# Designing a minibinder for a Dyella HEPN domain protein

The target is a HEPN AbiU2-like domain-containing protein from an unclassified Dyella, and the sequence used may be just one of its domains.

Target sequence: MLDANTFLVNDLVDYGLDALMFIRQVAARDPSAAQEICRFRNQRLLYVLERLDQAALRRLLGAVGCPFAPRTAELLAALDALEGGLRPKGLINAPEFYSENEHFGRELERIQQQFWTLFRQEAHQNHHSCATTFDIDDHQVIRRIATLKLNELRLLARFPIALRISQSSGFELALSLEGQGVTNPTRLAVAGMAAACFDEPAAEHAQGVV

The starting binder has 66 residues, forming an N-terminal loop and three helices.

Starting sequence: MSPLKYPDKDYKAIVKNGSPEFRERVKRKLERIKKIEDEEEADREYEKLAEIIVEYDEEMRRRRRR

This is the structural model for those sequences.
Amino acid sequence: MLDANTFLVNDLVDYGLDALMFIRQVAARDPSAAQEICRFRNQRLLYVLERLDQAALRRLLGAVGCPFAPRTAELLAALDALEGGLRPKGLINAPEFYSENEHFGRELERIQQQFWTLFRQEAHQNHHSCATTFDIDDHQVIRRIATLKLNELRLLARFPIALRISQSSGFELALSLEGQGVTNPTRLAVAGMAAACFDEPAAEHAQGVV
Amino acid sequence: MSPLKYPDKDYKAIVKNGSPEFRERVKRKLERIKKIEDEEEADREYEKLAEIIVEYDEEMRRRRRR
Repeated sequence: MLDANTFLVNDLVDYGLDALMFIRQVAARDPSAAQEICRFRNQRLLYVLERLDQAALRRLLGAVGCPFAPRTAELLAALDALEGGLRPKGLINAPEFYSENEHFGRELERIQQQFWTLFRQEAHQNHHSCATTFDIDDHQVIRRIATLKLNELRLLARFPIALRISQSSGFELALSLEGQGVTNPTRLAVAGMAAACFDEPAAEHAQGVV
Repeated sequence: MSPLKYPDKDYKAIVKNGSPEFRERVKRKLERIKKIEDEEEADREYEKLAEIIVEYDEEMRRRRRR
């Protein structure tokens, strides 16, 4: 019988690769539009991401896991808006790049919908695993997403908040090390752990969409 | 290239939930490892630290099952 944690980890690596490749494609056209959806603490790391090949990205994902963690304040605001009756017909509060380049806007929606689908599946199976995997302490938030209907999940995907680079996973440090030529995956994983456990991130829970 | 050791282990969770003494031990080892200039030596020391973390997790899991 398959271990549910092992299955989710494999899905998250495949998802993370797709999402990081998308962010690279946006960054090659408009670095600001990429940064507005991913919110690296160290914005220079967007350029490192652009230069890494697929093998390096797979090493990072295998070592650190899913690099994305939505900010609690932004997620609560989106959920409250949906409860209040907001039904966006396309991306909302996204950089103009995504409306001016409709294929990137549609792809962003698809990628975010896939993230929320994985999140909701894990929230149904195991709240503690979901909290650990997506770095969310607020079990009310996890429960609210678990109770969303599938059409509401699609609406949530129109808020450009799912691809925020985690401030607590160590992904930014691991990415920096790959940019410096460190390729040993165990070193990357342990360094990522060190960043998450001993270096307090300067992350803000809420950031402007501008 | 060396493979990822213990790919099923969440090093972050193990250390975050570890005893204060274990967390301090890991922190001290990290501080020494960061000073190593030889890349191959640094890689080996990170791999040894990974083994220490996994051994701690396995011991703690054994204690909880009792």

It sits on a largely hydrophobic helical stretch of the target that includes V190, M193, C197 and F198, with the polar N184, T186 and R187 at one end. All structures and binding effects here come from computer modelling, not measurement. Each variant is made from the best design so far, called the template, and compared with it.

## The loop tip and the ends of the target helix

Problem: What does P3->I do in the binder's N-terminal loop?

Solution: Predicted binding is about the same, so the template stays. Isoleucine, like proline, only grazes target P185 and T186. Binder K34 gains a salt bridge to target E200, while binder M1 leaves target T183. Position 3 seems too peripheral for this swap to matter.

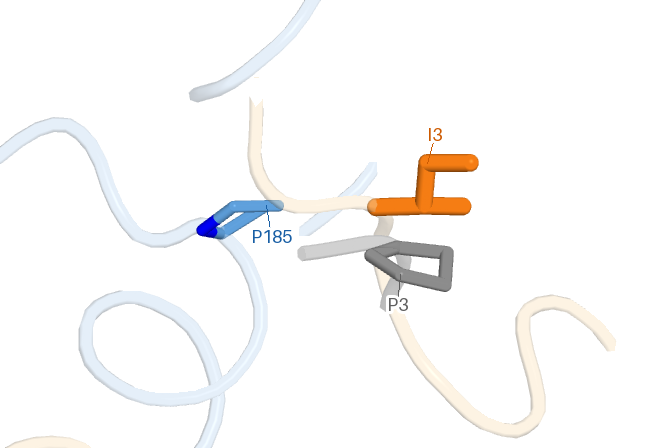
P3->I near target P185, with the old side chain gray, the new one orange and target residues blue. The close-ups each come from a single predicted structure, whose polar contacts are dashed; the text counts only contacts that most of the models share.

Problem: How does K16->R + E47->P, in helices 1 and 3, compare?

Solution: It comes out far behind in the prediction, and the model finds no reliable placement for it. In the template, K16 rests on target C197, and E47 hydrogen-bonds to target N184 and lies against T186. Proline cannot make that bond and tends to disrupt helices, so it is the likelier culprit, though neither mutation is tested alone.

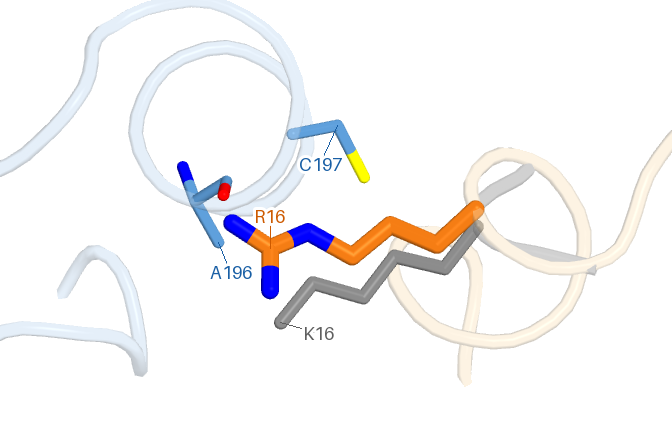
K16->R near target A196 and C197, with the variant overlaid on the template's pose.

Problem: What about D43->P, within helix 3?

Solution: The variant is much less likely to bind, by the model, and its position on the target becomes uncertain. Binder D43 forms a salt bridge with target R187 and touches N184. Proline removes both the negative charge and a backbone NH that the helix uses, and either loss could be responsible.

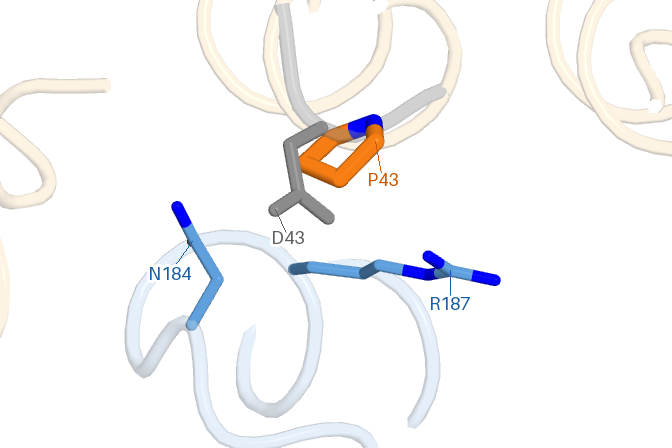
D43->P near target N184 and R187, with the variant overlaid on the template's pose.

Problem: Further along helix 3, what follows from L49->I?

Solution: The modelled interaction gets stronger, and this variant becomes the template. Both leucine and isoleucine pack against target V190, so the contacts do not explain the gain. Isoleucine branches closer to the backbone and may simply fit the space better.

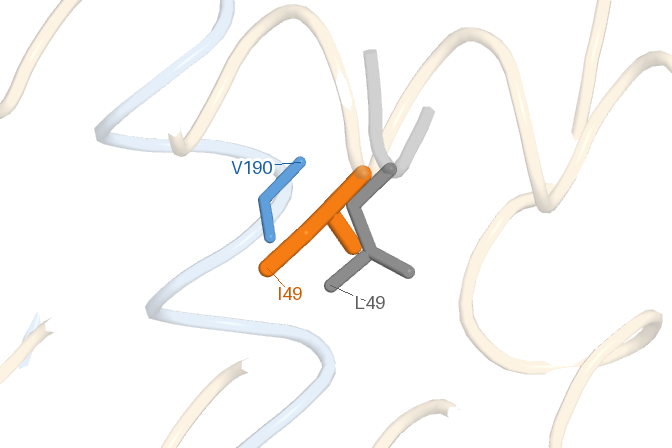
L49->I beside target V190.

## Helix 1 and the loop before it

Problem: Y6->F removes a hydroxyl from the binder's loop. What is the effect?

Solution: Predicted binding is weaker. Y6 has no consistent target contact in this template, whereas F6 settles against target V9, V13, L61, G62 and G65. However, the binder shifts, losing the contact of M1 with target T183 and the backbone hydrogen bond from K5 to target T186. The new packing apparently fails to repay what the move costs.

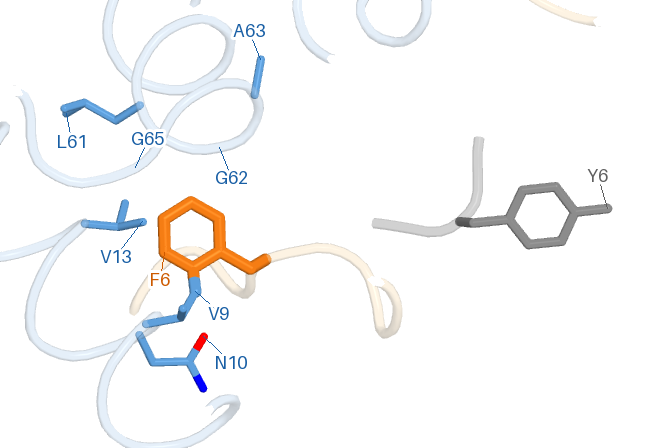
Y6->F near target V9, V13, L61, G62 and G65, with the old binder overlaid on the new pose.

Problem: How does K12->V fare in helix 1?

Solution: This variant comes out behind in the prediction. In the current template, K12 packs on target M193 and A196 and hydrogen-bonds to the backbone of target V64 and S169. Valine keeps the packing and adds target C197, but its side chain cannot form hydrogen bonds, and the binder sits differently.

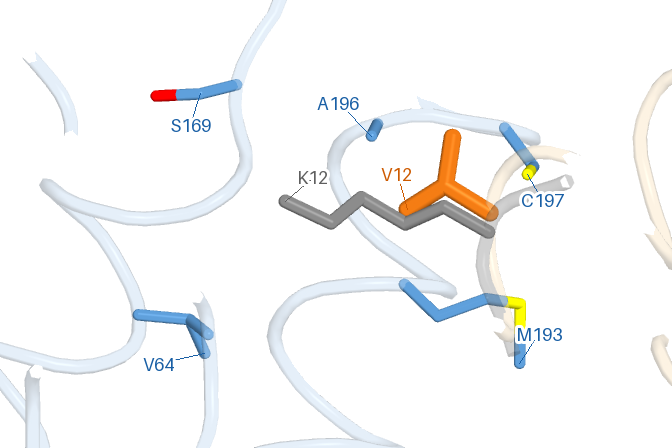
K12->V among target V64, S169, M193, A196 and C197.

Problem: And a small polar residue at the same place, K12->S?

Solution: The modelled interaction gets weaker here too. Serine only brushes target M193, A196 and C197, lysine's hydrogen bonds are gone, and binder M1 leaves target T183. Together, these variants suggest that position 12 needs length as well as a polar tip.

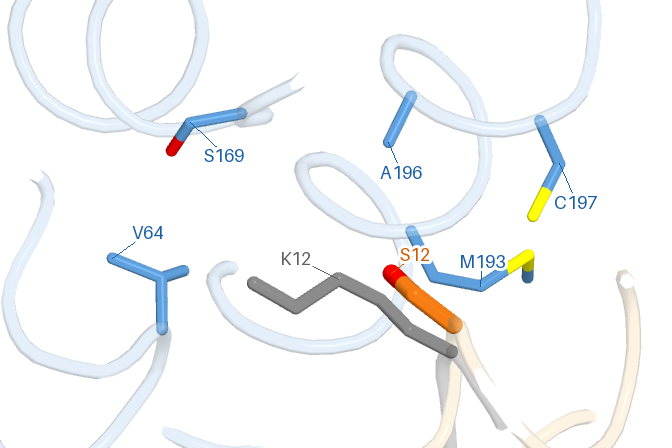
K12->S among target V64, S169, M193, A196 and C197.

Problem: What happens next door, with Y11->T?

Solution: Predicted binding is much weaker. The ring of Y11 covers target A189, V190 and M193, while threonine reaches only M193. The binder moves and picks up contacts with target A63, S129 and A194, but its loop loses those with T183, P185 and T186. A broad side chain probably helps seat helix 1 on this hydrophobic surface.

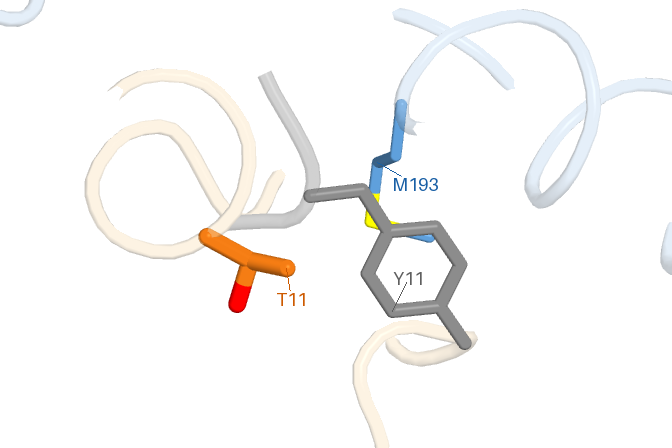
Y11->T beside target M193, with the old binder overlaid on the new pose.

Problem: D8->G takes away a side chain early in helix 1. How does the design respond?

Solution: It comes out ahead in the prediction, and G8 is carried forward with I49. D8 has no lasting target contact, but G8 makes a backbone-to-backbone hydrogen bond with target A63, presumably because glycine allows a closer approach.

The binder also repositions. Its M1 and L4 leave target T183, P185 and T186, while K5 forms a salt bridge with target E122 and Y6 packs on target L12 and G65. The loop now engages a neighbouring patch.

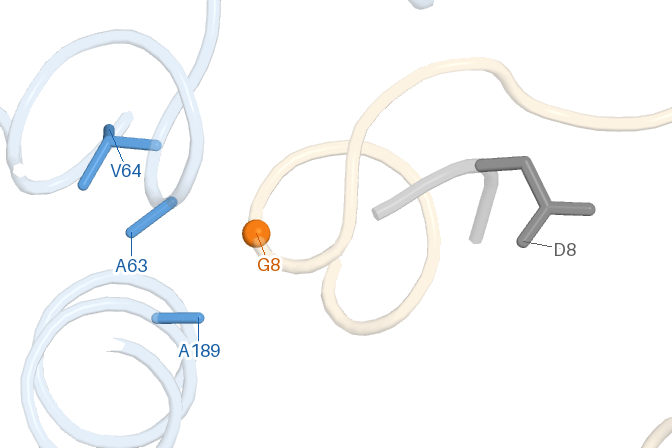
D8->G near target A63, V64 and A189, with the old binder overlaid on the new pose.

## Helices 2 and 3 over the hydrophobic stretch

Problem: What comes of K27->V + I53->Y, in helices 2 and 3?

Solution: By the model, this variant is far less likely to bind, and no dependable pose emerges. In the template, K27 lies against target F198, and I53 just reaches target M193. Valine may be too short for the aromatic ring, or tyrosine too bulky for its space, but the pair cannot tell us which.

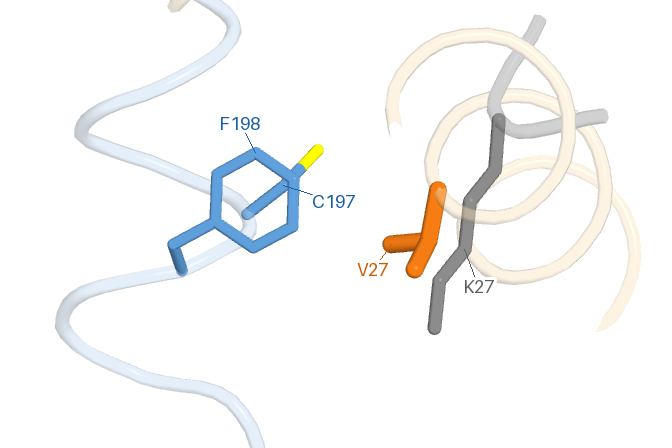
K27->V near target C197 and F198.

## The start of helix 1 and its partners in helix 3

Problem: How does K9->L + I49->V compare with the template?

Solution: The modelled interaction gets much weaker. Binder K9 runs along target V64, G65, C66, T132 and T133, hydrogen-bonds to the backbone of C66 and T133, and forms a salt bridge with D135. Leucine keeps only a contact with G65. Binder V49 still packs on target V190, so the contacts point to position 9, although the shorter valine may contribute.

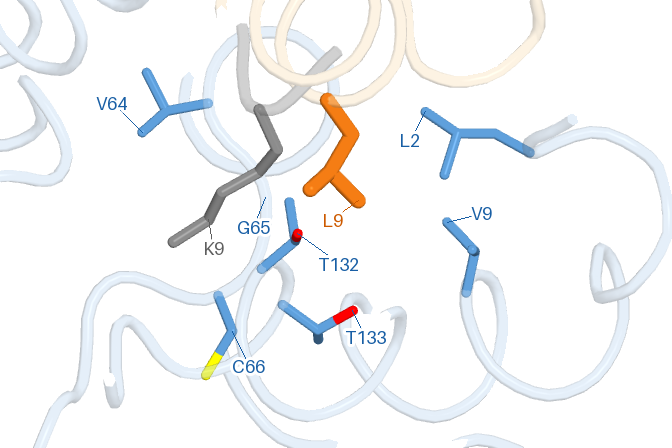
K9->L near target V64, G65, C66, T132 and T133.

Problem: K9->R + M60->E keeps the charge at position 9 and adds one late in helix 3. What results?

Solution: The pair falls far behind in the prediction. R9 holds no steady target contact, and neither M60 nor E60 has one. The binder shifts, with L4 and K5 returning to target T186 while K5 and Y6 give up target E122, L12 and G65. Positive charge alone seems insufficient at position 9, though an indirect effect of E60 remains possible.

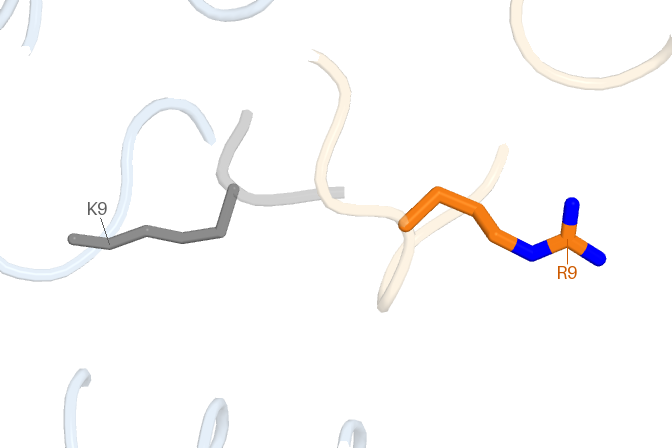
K9->R, drawn without target residues, with the old binder overlaid on the new pose.

## The polar end of the target helix

Problem: What does P3->N + A42->K do, changing the loop and helix 3?

Solution: Predicted binding is stronger, and both mutations join the template. Neither P3 nor N3 makes a steady target contact here. A42 scarcely reaches target R187, whereas K42 packs against it, and binder Y46 gains a contact with target A191.

Two positive charges so close would normally repel. The added packing may outweigh this, with the nearby binder residues E39 and D43 offsetting the charge. Neither mutation is tested alone, so the credit cannot be assigned.

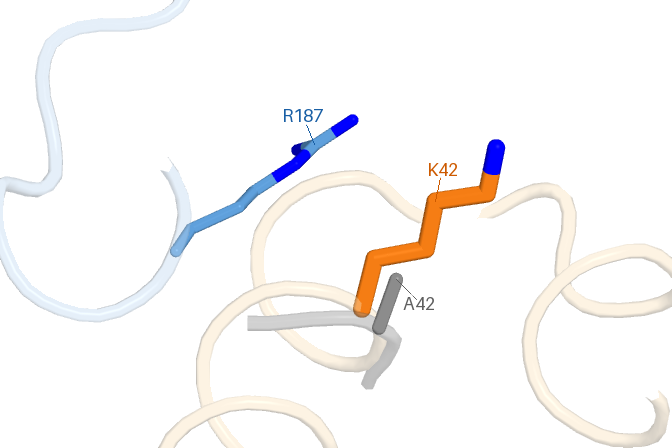
A42->K beside target R187.

Problem: What if helix 3 takes two hydrophobic residues, D43->I + E47->L?

Solution: Predicted binding is far weaker, with no trustworthy pose. The mutations remove D43's salt bridge to target R187 and E47's hydrogen bond to target N184. No proline is involved this time, which suggests that the acidic groups themselves matter, at least as a pair.

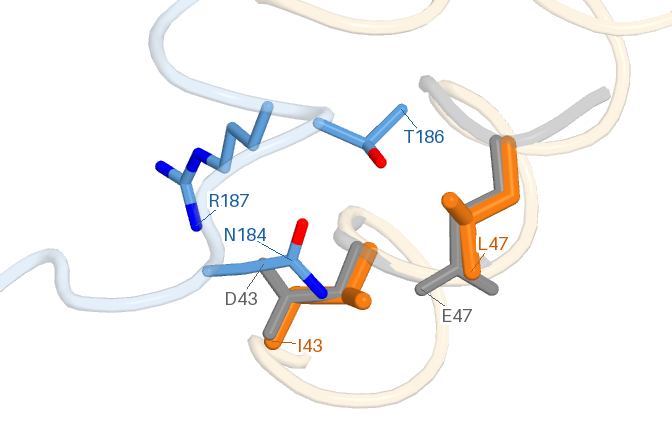
D43->I + E47->L near target N184, T186 and R187, with the variant overlaid on the template's pose.

Problem: How does Y46->R fare in the same helix?

Solution: It is much less likely to bind, by the model. Y46 packs on target R187, V190 and A191. Arginine keeps R187 and V190 but loses A191 and brings another positive charge close to R187. The binder shifts, and although L4 regains target P185 and T186, K5 loses target E122 and Y6 loses target V9 and L12. Repulsion and the missing ring probably both contribute.

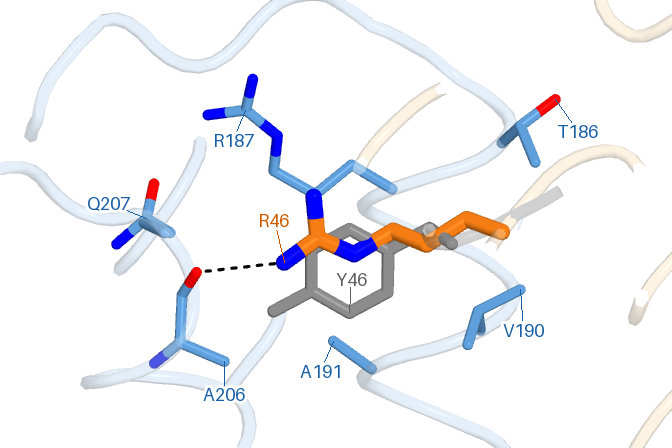
Y46->R near target T186, R187, V190 and A191, with the side chains shown in close-up.

## The patch around target D135

Problem: What does K9->R do on its own?

Solution: It comes out far behind in the prediction. Arginine makes a hydrogen bond to target T133, but lysine's packing, its bond to target C66 and its salt bridge to D135 are lost. Binder K5 also loses target E122, and binder K12 loses its salt bridge to target D135 and a hydrogen bond to S168. This mutation is therefore costly even without M60->E. Lysine's compact tip probably fits a space that arginine's broad, flat group does not.

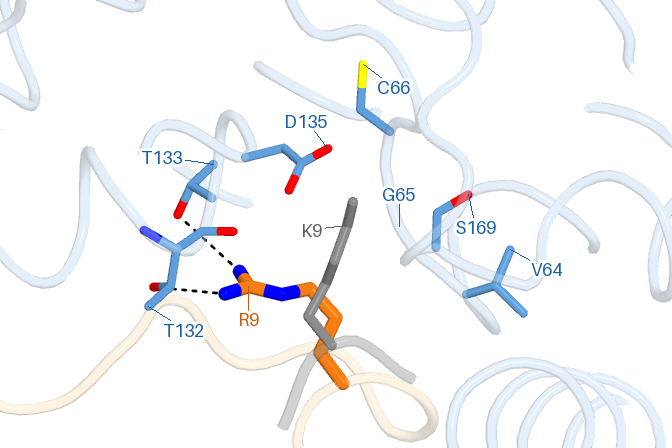
K9->R near target V64, G65, C66, T132, T133, D135 and S169.

## What this target wants

The best design carries P3->N + D8->G + A42->K + L49->I. Its predicted binding is much stronger than that of the starting design, and its interface is modelled with confidence.

Final sequence: MSNLKYPGKDYKAIVKNGSPEFRERVKRKLERIKKIEDEEEKDREYEKIAEIIVEYDEEMRRRRRR

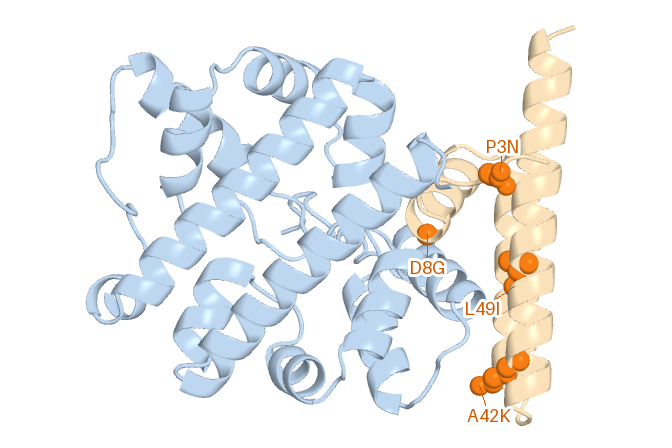
The whole final complex, with the target pale blue, the binder pale orange and the side chains that differ from the start as orange spheres.

The predictions favor hydrophobic cover for the target helix. Binder Y11 spreads its ring over target A189, V190 and M193, Y46 covers R187, V190 and A191, and isoleucine is preferred to leucine at position 49. Binder V15, R23, V26, K27 and L30 surround target F198, though none is tested alone.

They also favor specific polar partners on either side. Near target N184 and R187, that means acidic residues at binder positions 43 and 47, with lysine accommodated at 42. On the neighbouring patch, it means glycine at binder position 8 for backbone contact with target A63, and lysines at 9 and 12 reaching target D135. Binder K5 and Y6 extend this contact to target E122 and L12.

The changes to avoid, by the model, are proline in the contacting part of helix 3, a hydrophobic pair at 43 and 47, short side chains at 11 or 12, and arginine at 46. Even conservative swaps need care, since both Y6->F and K9->R weaken predicted binding where they are tried.